# A minibinder against an SCP-2 family sterol carrier protein

The target is an SCP-2 family sterol carrier protein from Oceanospirillaceae.

Target sequence: MLRGLLKLNAKRYQLKNKKEVLEMSELQSIFTQMEQRFNPSAAEGTDAIFQYEISDAGHWVVTVQDSQCTIAEGDSDEATVTLRMDSATLEDVMSGETDGMQAFMSGQIQADGDIMLATKLAVLFPIA

Starting binder sequence: SAKERRLAEIEGTLDYLISELLKAIERYENAPPGSEESKEAKGVIERTLKFIKAFSDEYAKVAQ

Backbone model:
């Protein structure tokens, strides 16, 4: 009786943690890892605001200014380049499964604005 | 030098883009007119040319 109740409570706690992880934005995790990979040396002389529009999930803004990076959910009126893709494409590019330039050429990523700045993403945020 | 390294990187990227452009042109020429493959190949050609121009302009800027 007591042992069964302890197992049930432990299972309920584990299910609650799994639900919280499943409700946590997978995009938030991707952008957090992206922020951690930021290379300030590669950002010298480059100021840019990258607007991400993920068609099946949400919008994110990556701001690179003064060799610093900030990432926030939402939109920017001052985006230097807008990148449009679905979440599967974002995951594949950020994991290295799909080459970023290939994704641009194939149309998996649509870029509006300064496309040369978009191509600098690989050096600003290298895949580890 | 950093300038020479950057120029070499741009040249390598242009070589890659030109190779991909030639593959896309072949796909377009081999595809039935008006097919989905023809439309997809044309899109790849147009986007690849856009990047070739951008990197060519960057090469000229760095080489100054």
């Amino acid at each position: 009786m007591l042992r069964g109740l302890l197992k049930l409570n432990a299972k309920r706690y584990q299910l609650k943690n799994k639900k919280e992880v499943l409700e946590m934005s997978e995009l938030q995790s991707i952008f957090t890892q992206m922020e951690q990979r930021f290379n300030p040396s590669a950002a010298e002389g480059t100021d840019a605001i990258f607007q991400y529009e993920i068609s099946d999930a949400g919008h994110w803004v990556v701001t690179v200014q003064d060799s610093q990076c900030t990432i926030a959910e939402g939109d920017s009126d001052e985006a230097t380049v807008t990148l449009r893709m679905d979440s599967a494409t974002l995951e594949d590019v950020m994991s290295g499964e799909t080459d970023g330039m290939q994704a641009f050429m194939s149309g998996q990523i649509q870029a509006d604005g300064d496309i040369m700045l978009a191509t600098k993403l690989a050096v600003l945020f290298p895949i580890a | 030098s950093a300038k020479e390294r950057r120029l070499a990187e741009i040249e390598g990227t242009l070589d890659y883009l030109i190779s991909e452009l030639l593959k896309a042109i072949e796909r377009y020429e081999n595809a039935p007119p008006g097919s989905e493959e023809s439309k997809e190949a044309k899109g790849v050609i147009e986007r690849t040319l856009k990047f070739i121009k951008a990197f060519s302009d960057e090469y000229a800027k760095v080489a100054q």

All structures and binding outcomes here are computed predictions, not measurements.

## Helix 2 and the adjoining face of helix 1

Trial 1 makes the binder swap G43I, which is predicted to reduce affinity sharply. G43, on helix 2, has no steady contact with the target, and the isoleucine variant cannot be placed reliably in the complex. The contacts do not explain the loss, and the starting design remains the running best.

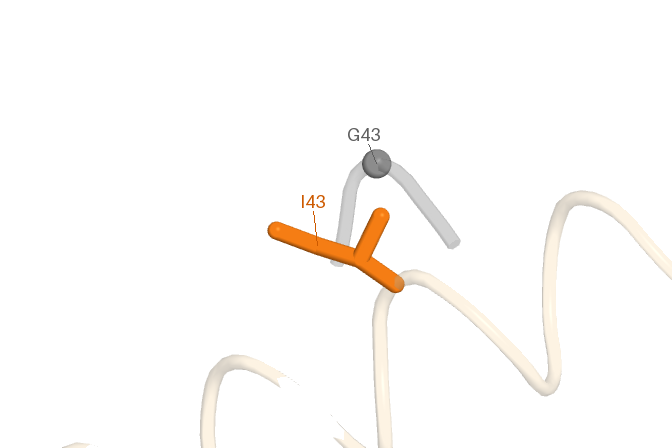
Binder swap G43I, with no target residue near enough to draw; close-ups show old side chains in gray, new ones in orange and target residues in blue. These views use one predicted model apiece and draw its polar contacts as dashes; some don't hold up in repeat predictions, and the text doesn't count them.

Trial 2 pairs L17I with F55L and, relative to the running best, greatly weakens the predicted association. L17 on helix 1 rests against target M101 and M105, while F55 on helix 2 covers target M101, M116 and T119. Both swaps keep a hydrophobic side chain, yet no dependable binding mode emerges. Altered shape or reach may matter, though neither swap can be singled out. Both are dropped.

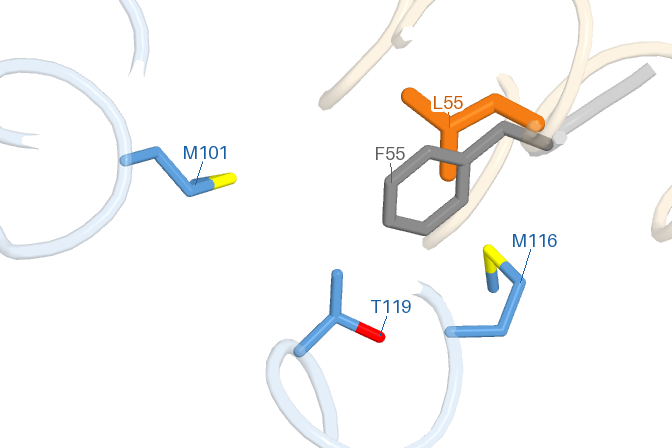
Binder swap F55L beside target M101, M116 and T119.

When V44L is modeled in trial 3, the complex is strongly destabilized. V44 on helix 2 only grazes target M105 and S106. Leucine adds length, but the variant's position on the target becomes uncertain, and such faint starting contacts offer no explanation. Valine stays.

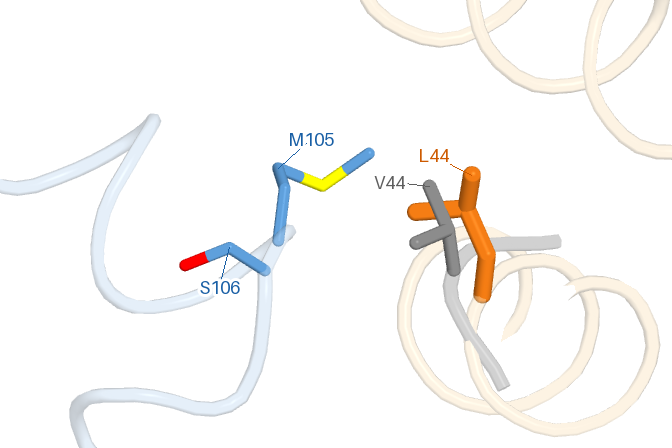
Binder swap V44L beside target M105 and S106.

In trial 4, the Y16L and R47P variant is predicted to bind far less tightly than the running best. Y16 on helix 1 lies against target M101 and M105 and hydrogen-bonds to Q102. R47 on helix 2 hydrogen-bonds to the target backbone at M105 and S106 and touches M105 and G107. Neither new side chain can form such bonds, and proline tends to break helices, so either could account for the lack of a credible complex. Neither is kept.

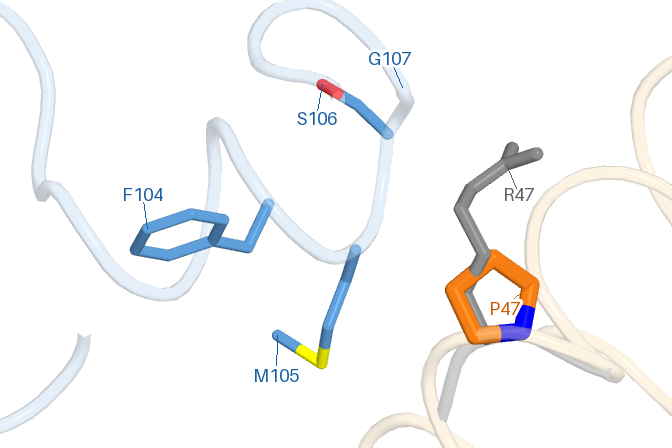
Binder swap R47P, laid onto the earlier design's pose, with target F104, M105, S106 and G107.

## The helix 2 face from position 44 to 55

Given R47H in trial 5, the model expects diminished binding. Histidine keeps the contact with target M105 and the hydrogen bond to its backbone, but gives up S106 and G107. Elsewhere, binder Y16 loses its bond to target Q102 and binder F51 leaves M101, while binder E58 meets M116. These wider changes suggest that the ring shifts how the binder sits. Arginine is retained.

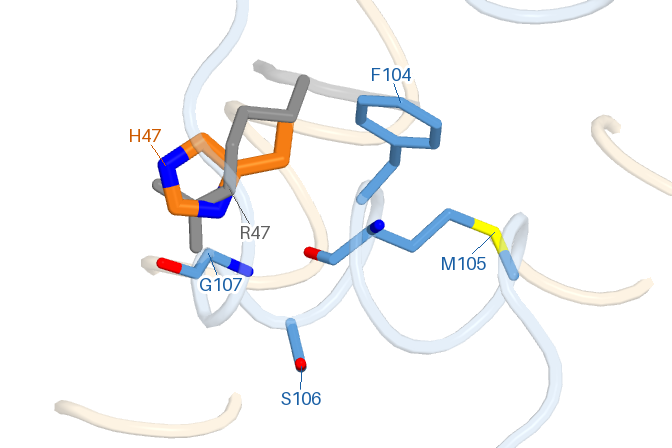
Binder swap R47H with target F104, M105, S106 and G107.

For trial 6, K50R with F51R, predicted affinity is far lower than that of the running best. K50 merely brushes target I115, whereas F51 sits among target M101, F104, I115 and T119. The variant finds no convincing placement. Burying a charge in this largely nonpolar patch is a plausible cause, although the swaps are not separated. Both are discarded.

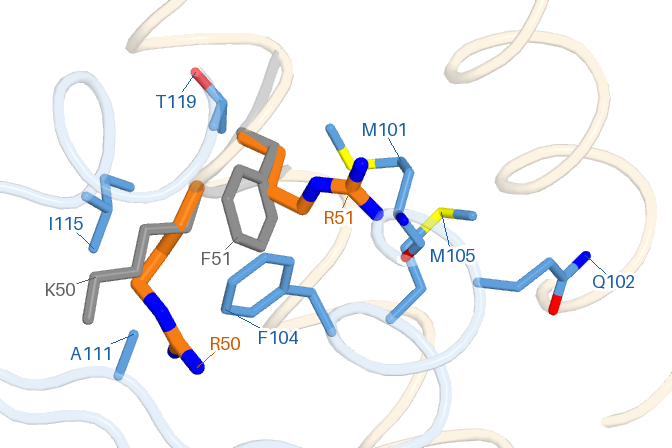
Binder swaps F51R and K50R, laid onto the earlier design's pose, with target M101, Q102, F104, M105, A111, I115 and T119.

Trial 7 combines V44F and F55Y, which together enhance predicted affinity. Where valine barely reached, F44 lies against target M105 and S106. Y55 preserves the contacts with target M101, M116 and T119 and adds a hydrogen bond to T119, a chemistry suited to a hydroxyl among nonpolar neighbors. Binder E58 also gains contact with target M116. Either swap or both may be responsible, and both enter the running best.

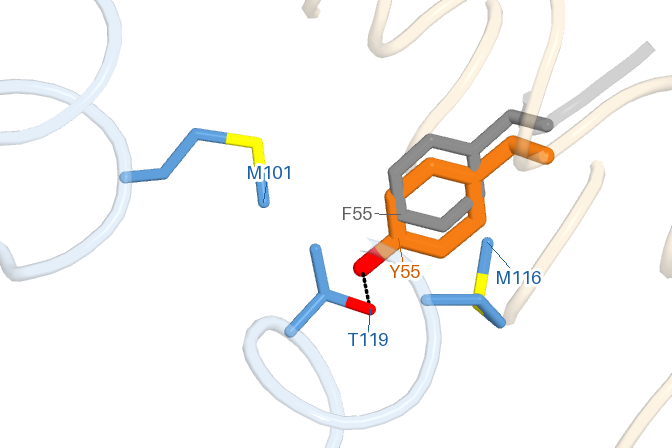
Binder swap F55Y beside target M101, M116 and T119.

In trial 8, R47I with F51Q greatly weakens the modeled association relative to this running best. R47 here hydrogen-bonds to the target backbone at F104, M105 and S106, and F51 contacts target F104 and I115. Isoleucine cannot supply those bonds, and glutamine brings a polar amide to a hydrophobic surface. Either change could explain why the variant has no reliable placement, and neither is carried forward.

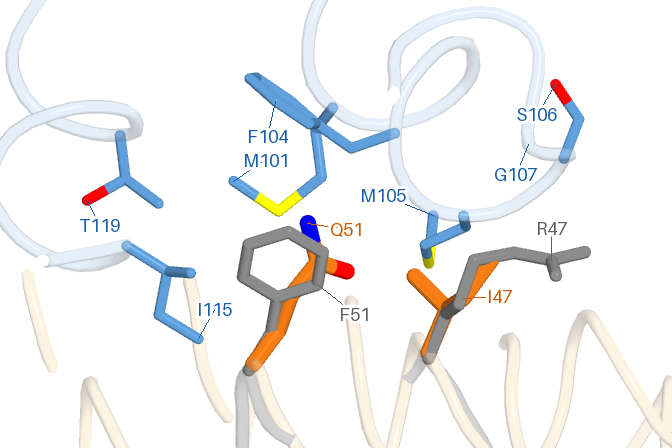
Binder swaps R47I and F51Q, laid onto the earlier design's pose, with target M101, F104, M105, S106, G107, I115 and T119.

When F51A and A54E are modeled in trial 9, the complex is severely destabilized. Both original residues touch target I115, and F51 also meets F104. Alanine would leave a gap where the ring was, while glutamate would put a charge beside a nonpolar side chain. The resulting arrangement is too uncertain to distinguish these possibilities, and the pair is set aside.

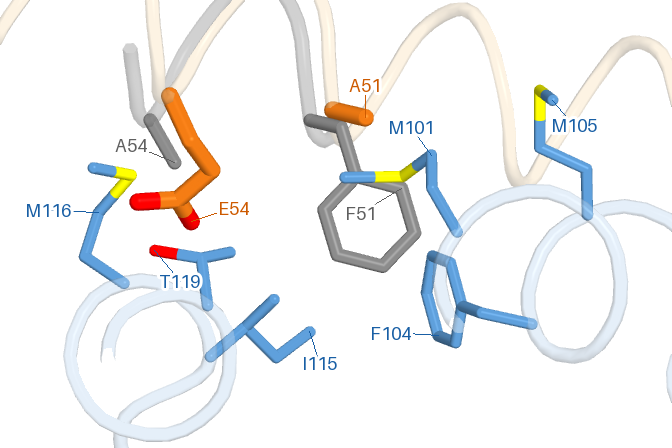
Binder swaps F51A and A54E with target M101, F104, M105, I115, M116 and T119.

## Around target M101 and M105

The L17R and R47F variant of trial 10 is expected to bind much less tightly than the running best. L17 contacts target M101, a poor partner for a charged arginine. Phenylalanine at 47 has no side-chain donor for the target backbone at F104 to S106. The model gives no trustworthy complex, perhaps for both reasons, and the running best is unchanged.

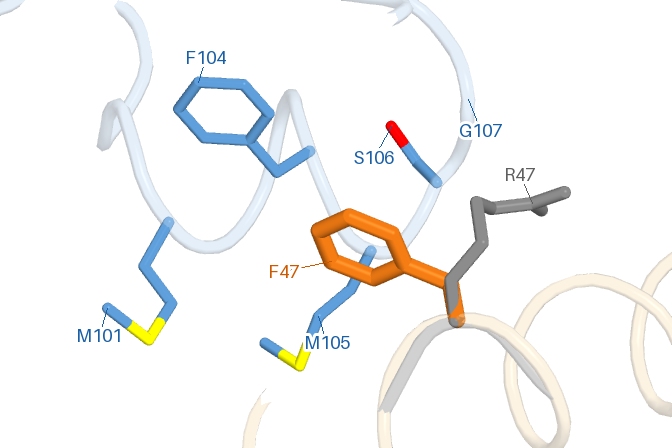
Binder swap R47F, laid onto the earlier design's pose, with target M101, F104, M105, S106 and G107.

Given R47N in trial 11, the model expects improved binding. Asparagine keeps the contact with target M105 and the hydrogen bond to its backbone, but loses the bonds to F104 and S106 and the contact with G107. Binder Y16 gains contact with target M101. Histidine made the same local contacts in the starting design and fared worse, so these alone do not explain the gain. A compact amide may simply let the binder sit better. R47N joins the running best.

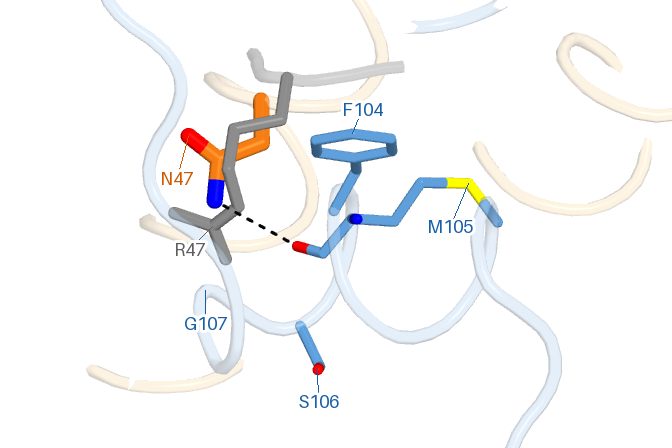
Binder swap R47N with target F104, M105, S106 and G107.

For Y55H in trial 12, predicted affinity is similar to that of the running best. Histidine still touches target M116 and T119 but loses M101 and the hydrogen bond to T119, while binder A54 picks up M116. That bond therefore seems dispensable, or its loss is offset, and a smaller ring appears adequate here. Tyrosine is kept.

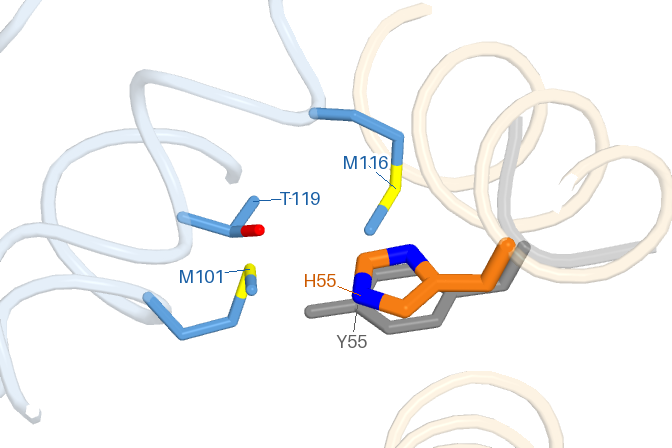
Binder swap Y55H beside target M101, M116 and T119.

## The center and edges of the contact patch

Trial 13 introduces F44E and E58D, which sharply reduce predicted affinity. F44 covers target M105 and S106, whereas E58 only skims target M116. No settled complex is found. Replacing a ring with a carboxylate next to methionine is the likelier cause, but the shorter acid at 58 is not tested alone. Both swaps are dropped.

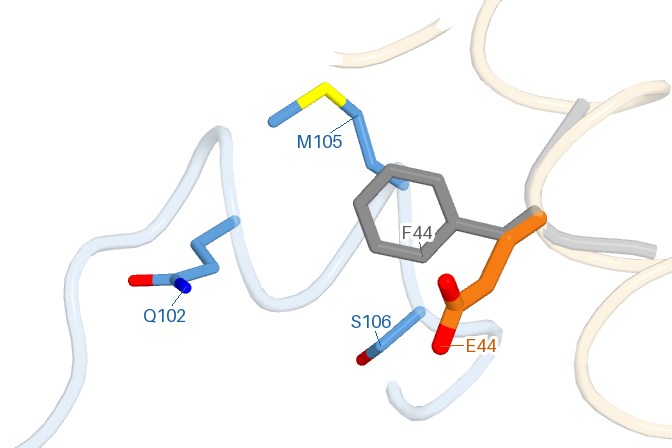
Binder swap F44E with target Q102, M105 and S106.

Relative to the running best, E20I with F51Y in trial 14 greatly weakens the predicted association. E20 on helix 1 hydrogen-bonds to target Q102 and touches M105, and isoleucine cannot keep that bond. Tyrosine adds a hydroxyl where F51 nestles among target M101, F104, I115 and T119, possibly crowding the site. The binding mode is unresolved, so the share of each swap is unknown, and neither is retained.

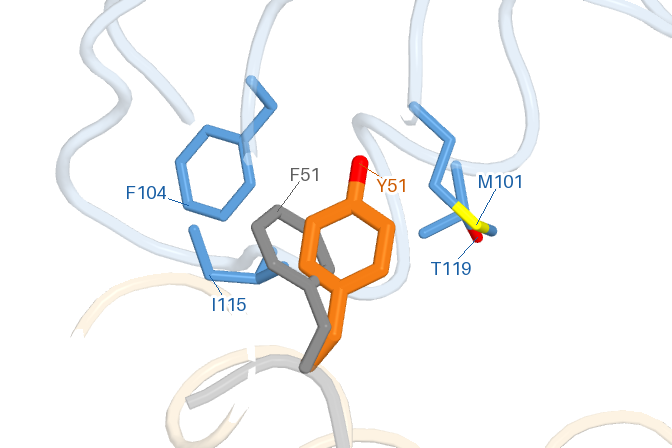
Binder swap F51Y with target M101, F104, I115 and T119.

When F44E and N47F are modeled in trial 15, the complex is heavily destabilized. Both positions contact target M105. The swaps remove the ring at 44 and the amide at 47 that bonds to the M105 backbone, and the variant has no dependable placement. Each has already appeared in a poorly scoring pair, which casts suspicion on both without isolating either. The running best stands.

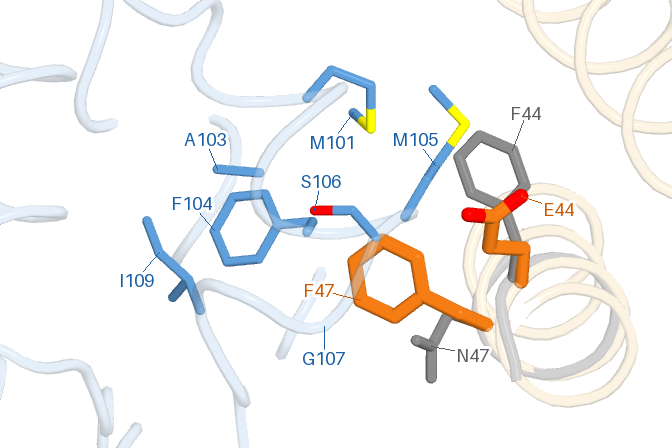
Binder swaps N47F and F44E, laid onto the earlier design's pose, with target M101, A103, F104, M105, S106, G107 and I109.

In trial 16, the G43I and F51L variant is predicted to bind more tightly than the running best. G43 grazes target M105, and I43 extends this light contact to S106 and G107. L51 keeps target M101 and F104, trading I115 and T119 for M105. Binder N47 now touches target F104, and its backbone hydrogen bond moves there from M105. Binder L17 leaves target M101, and binder Y55 loses its bond to T119.

Leucine may permit a better fit while keeping the site nonpolar, but the credit belongs to the pair. G43I alone was strongly unfavorable in the starting design, so its effect evidently depends on the surrounding residues. Both swaps are kept.

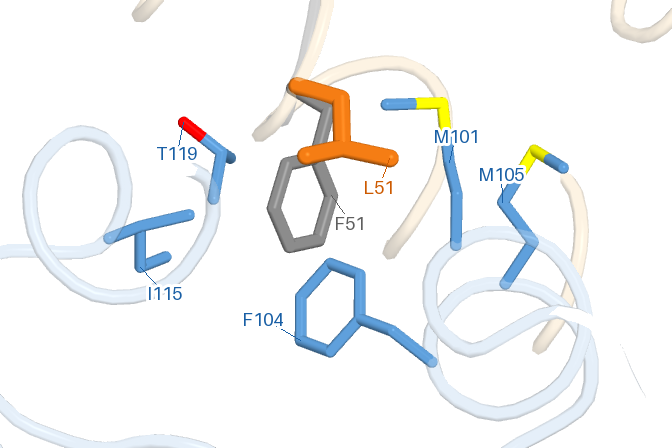
Binder swap F51L with target M101, F104, M105, I115 and T119.

## The interface as a whole

The best design overall comes from trial 16 and carries G43I, V44F, R47N, F51L and F55Y. Its interface is modeled with confidence, and it is predicted to bind far better than the starting design.

Final binder sequence: SAKERRLAEIEGTLDYLISELLKAIERYENAPPGSEESKEAKIFIENTLKLIKAYSDEYAKVAQ

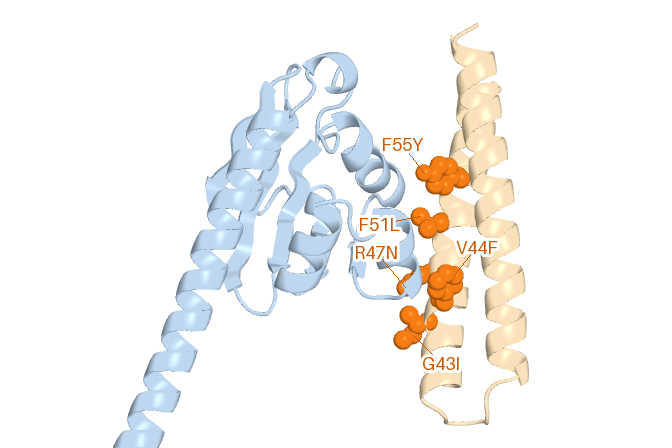
The whole final complex, with the target in pale blue, the binder in pale orange and the side chains that differ from the start as orange spheres.

The predictions favor a binder that surrounds target M101, F104 and M105 with largely nonpolar side chains. Binder position 51 is central and suits a sizeable hydrophobic residue, leucine or phenylalanine. Phenylalanine at 44, supported by T48, covers target M105. Position 47 favors a side chain able to hydrogen-bond to the target backbone at F104 or M105, with asparagine the best of those tried.

A ring at binder position 55, tyrosine or about equally histidine, covers target M116 and T119, with E58 alongside M116. On helix 1, binder Y16 rests on target M101 and M105 and, like binder E20, hydrogen-bonds to target Q102.

The predictions disfavor charged, polar or very small residues at binder position 51, nonpolar residues or proline at 47, charge at 17, 44 or 54, and loss of the polar groups at 16 and 20. These cautions come from paired swaps and are therefore provisional. Hydrophobicity alone is not enough either: leucine at 44 is unfavorable in the starting design, and isoleucine at 43 is favored only alongside the other retained swaps.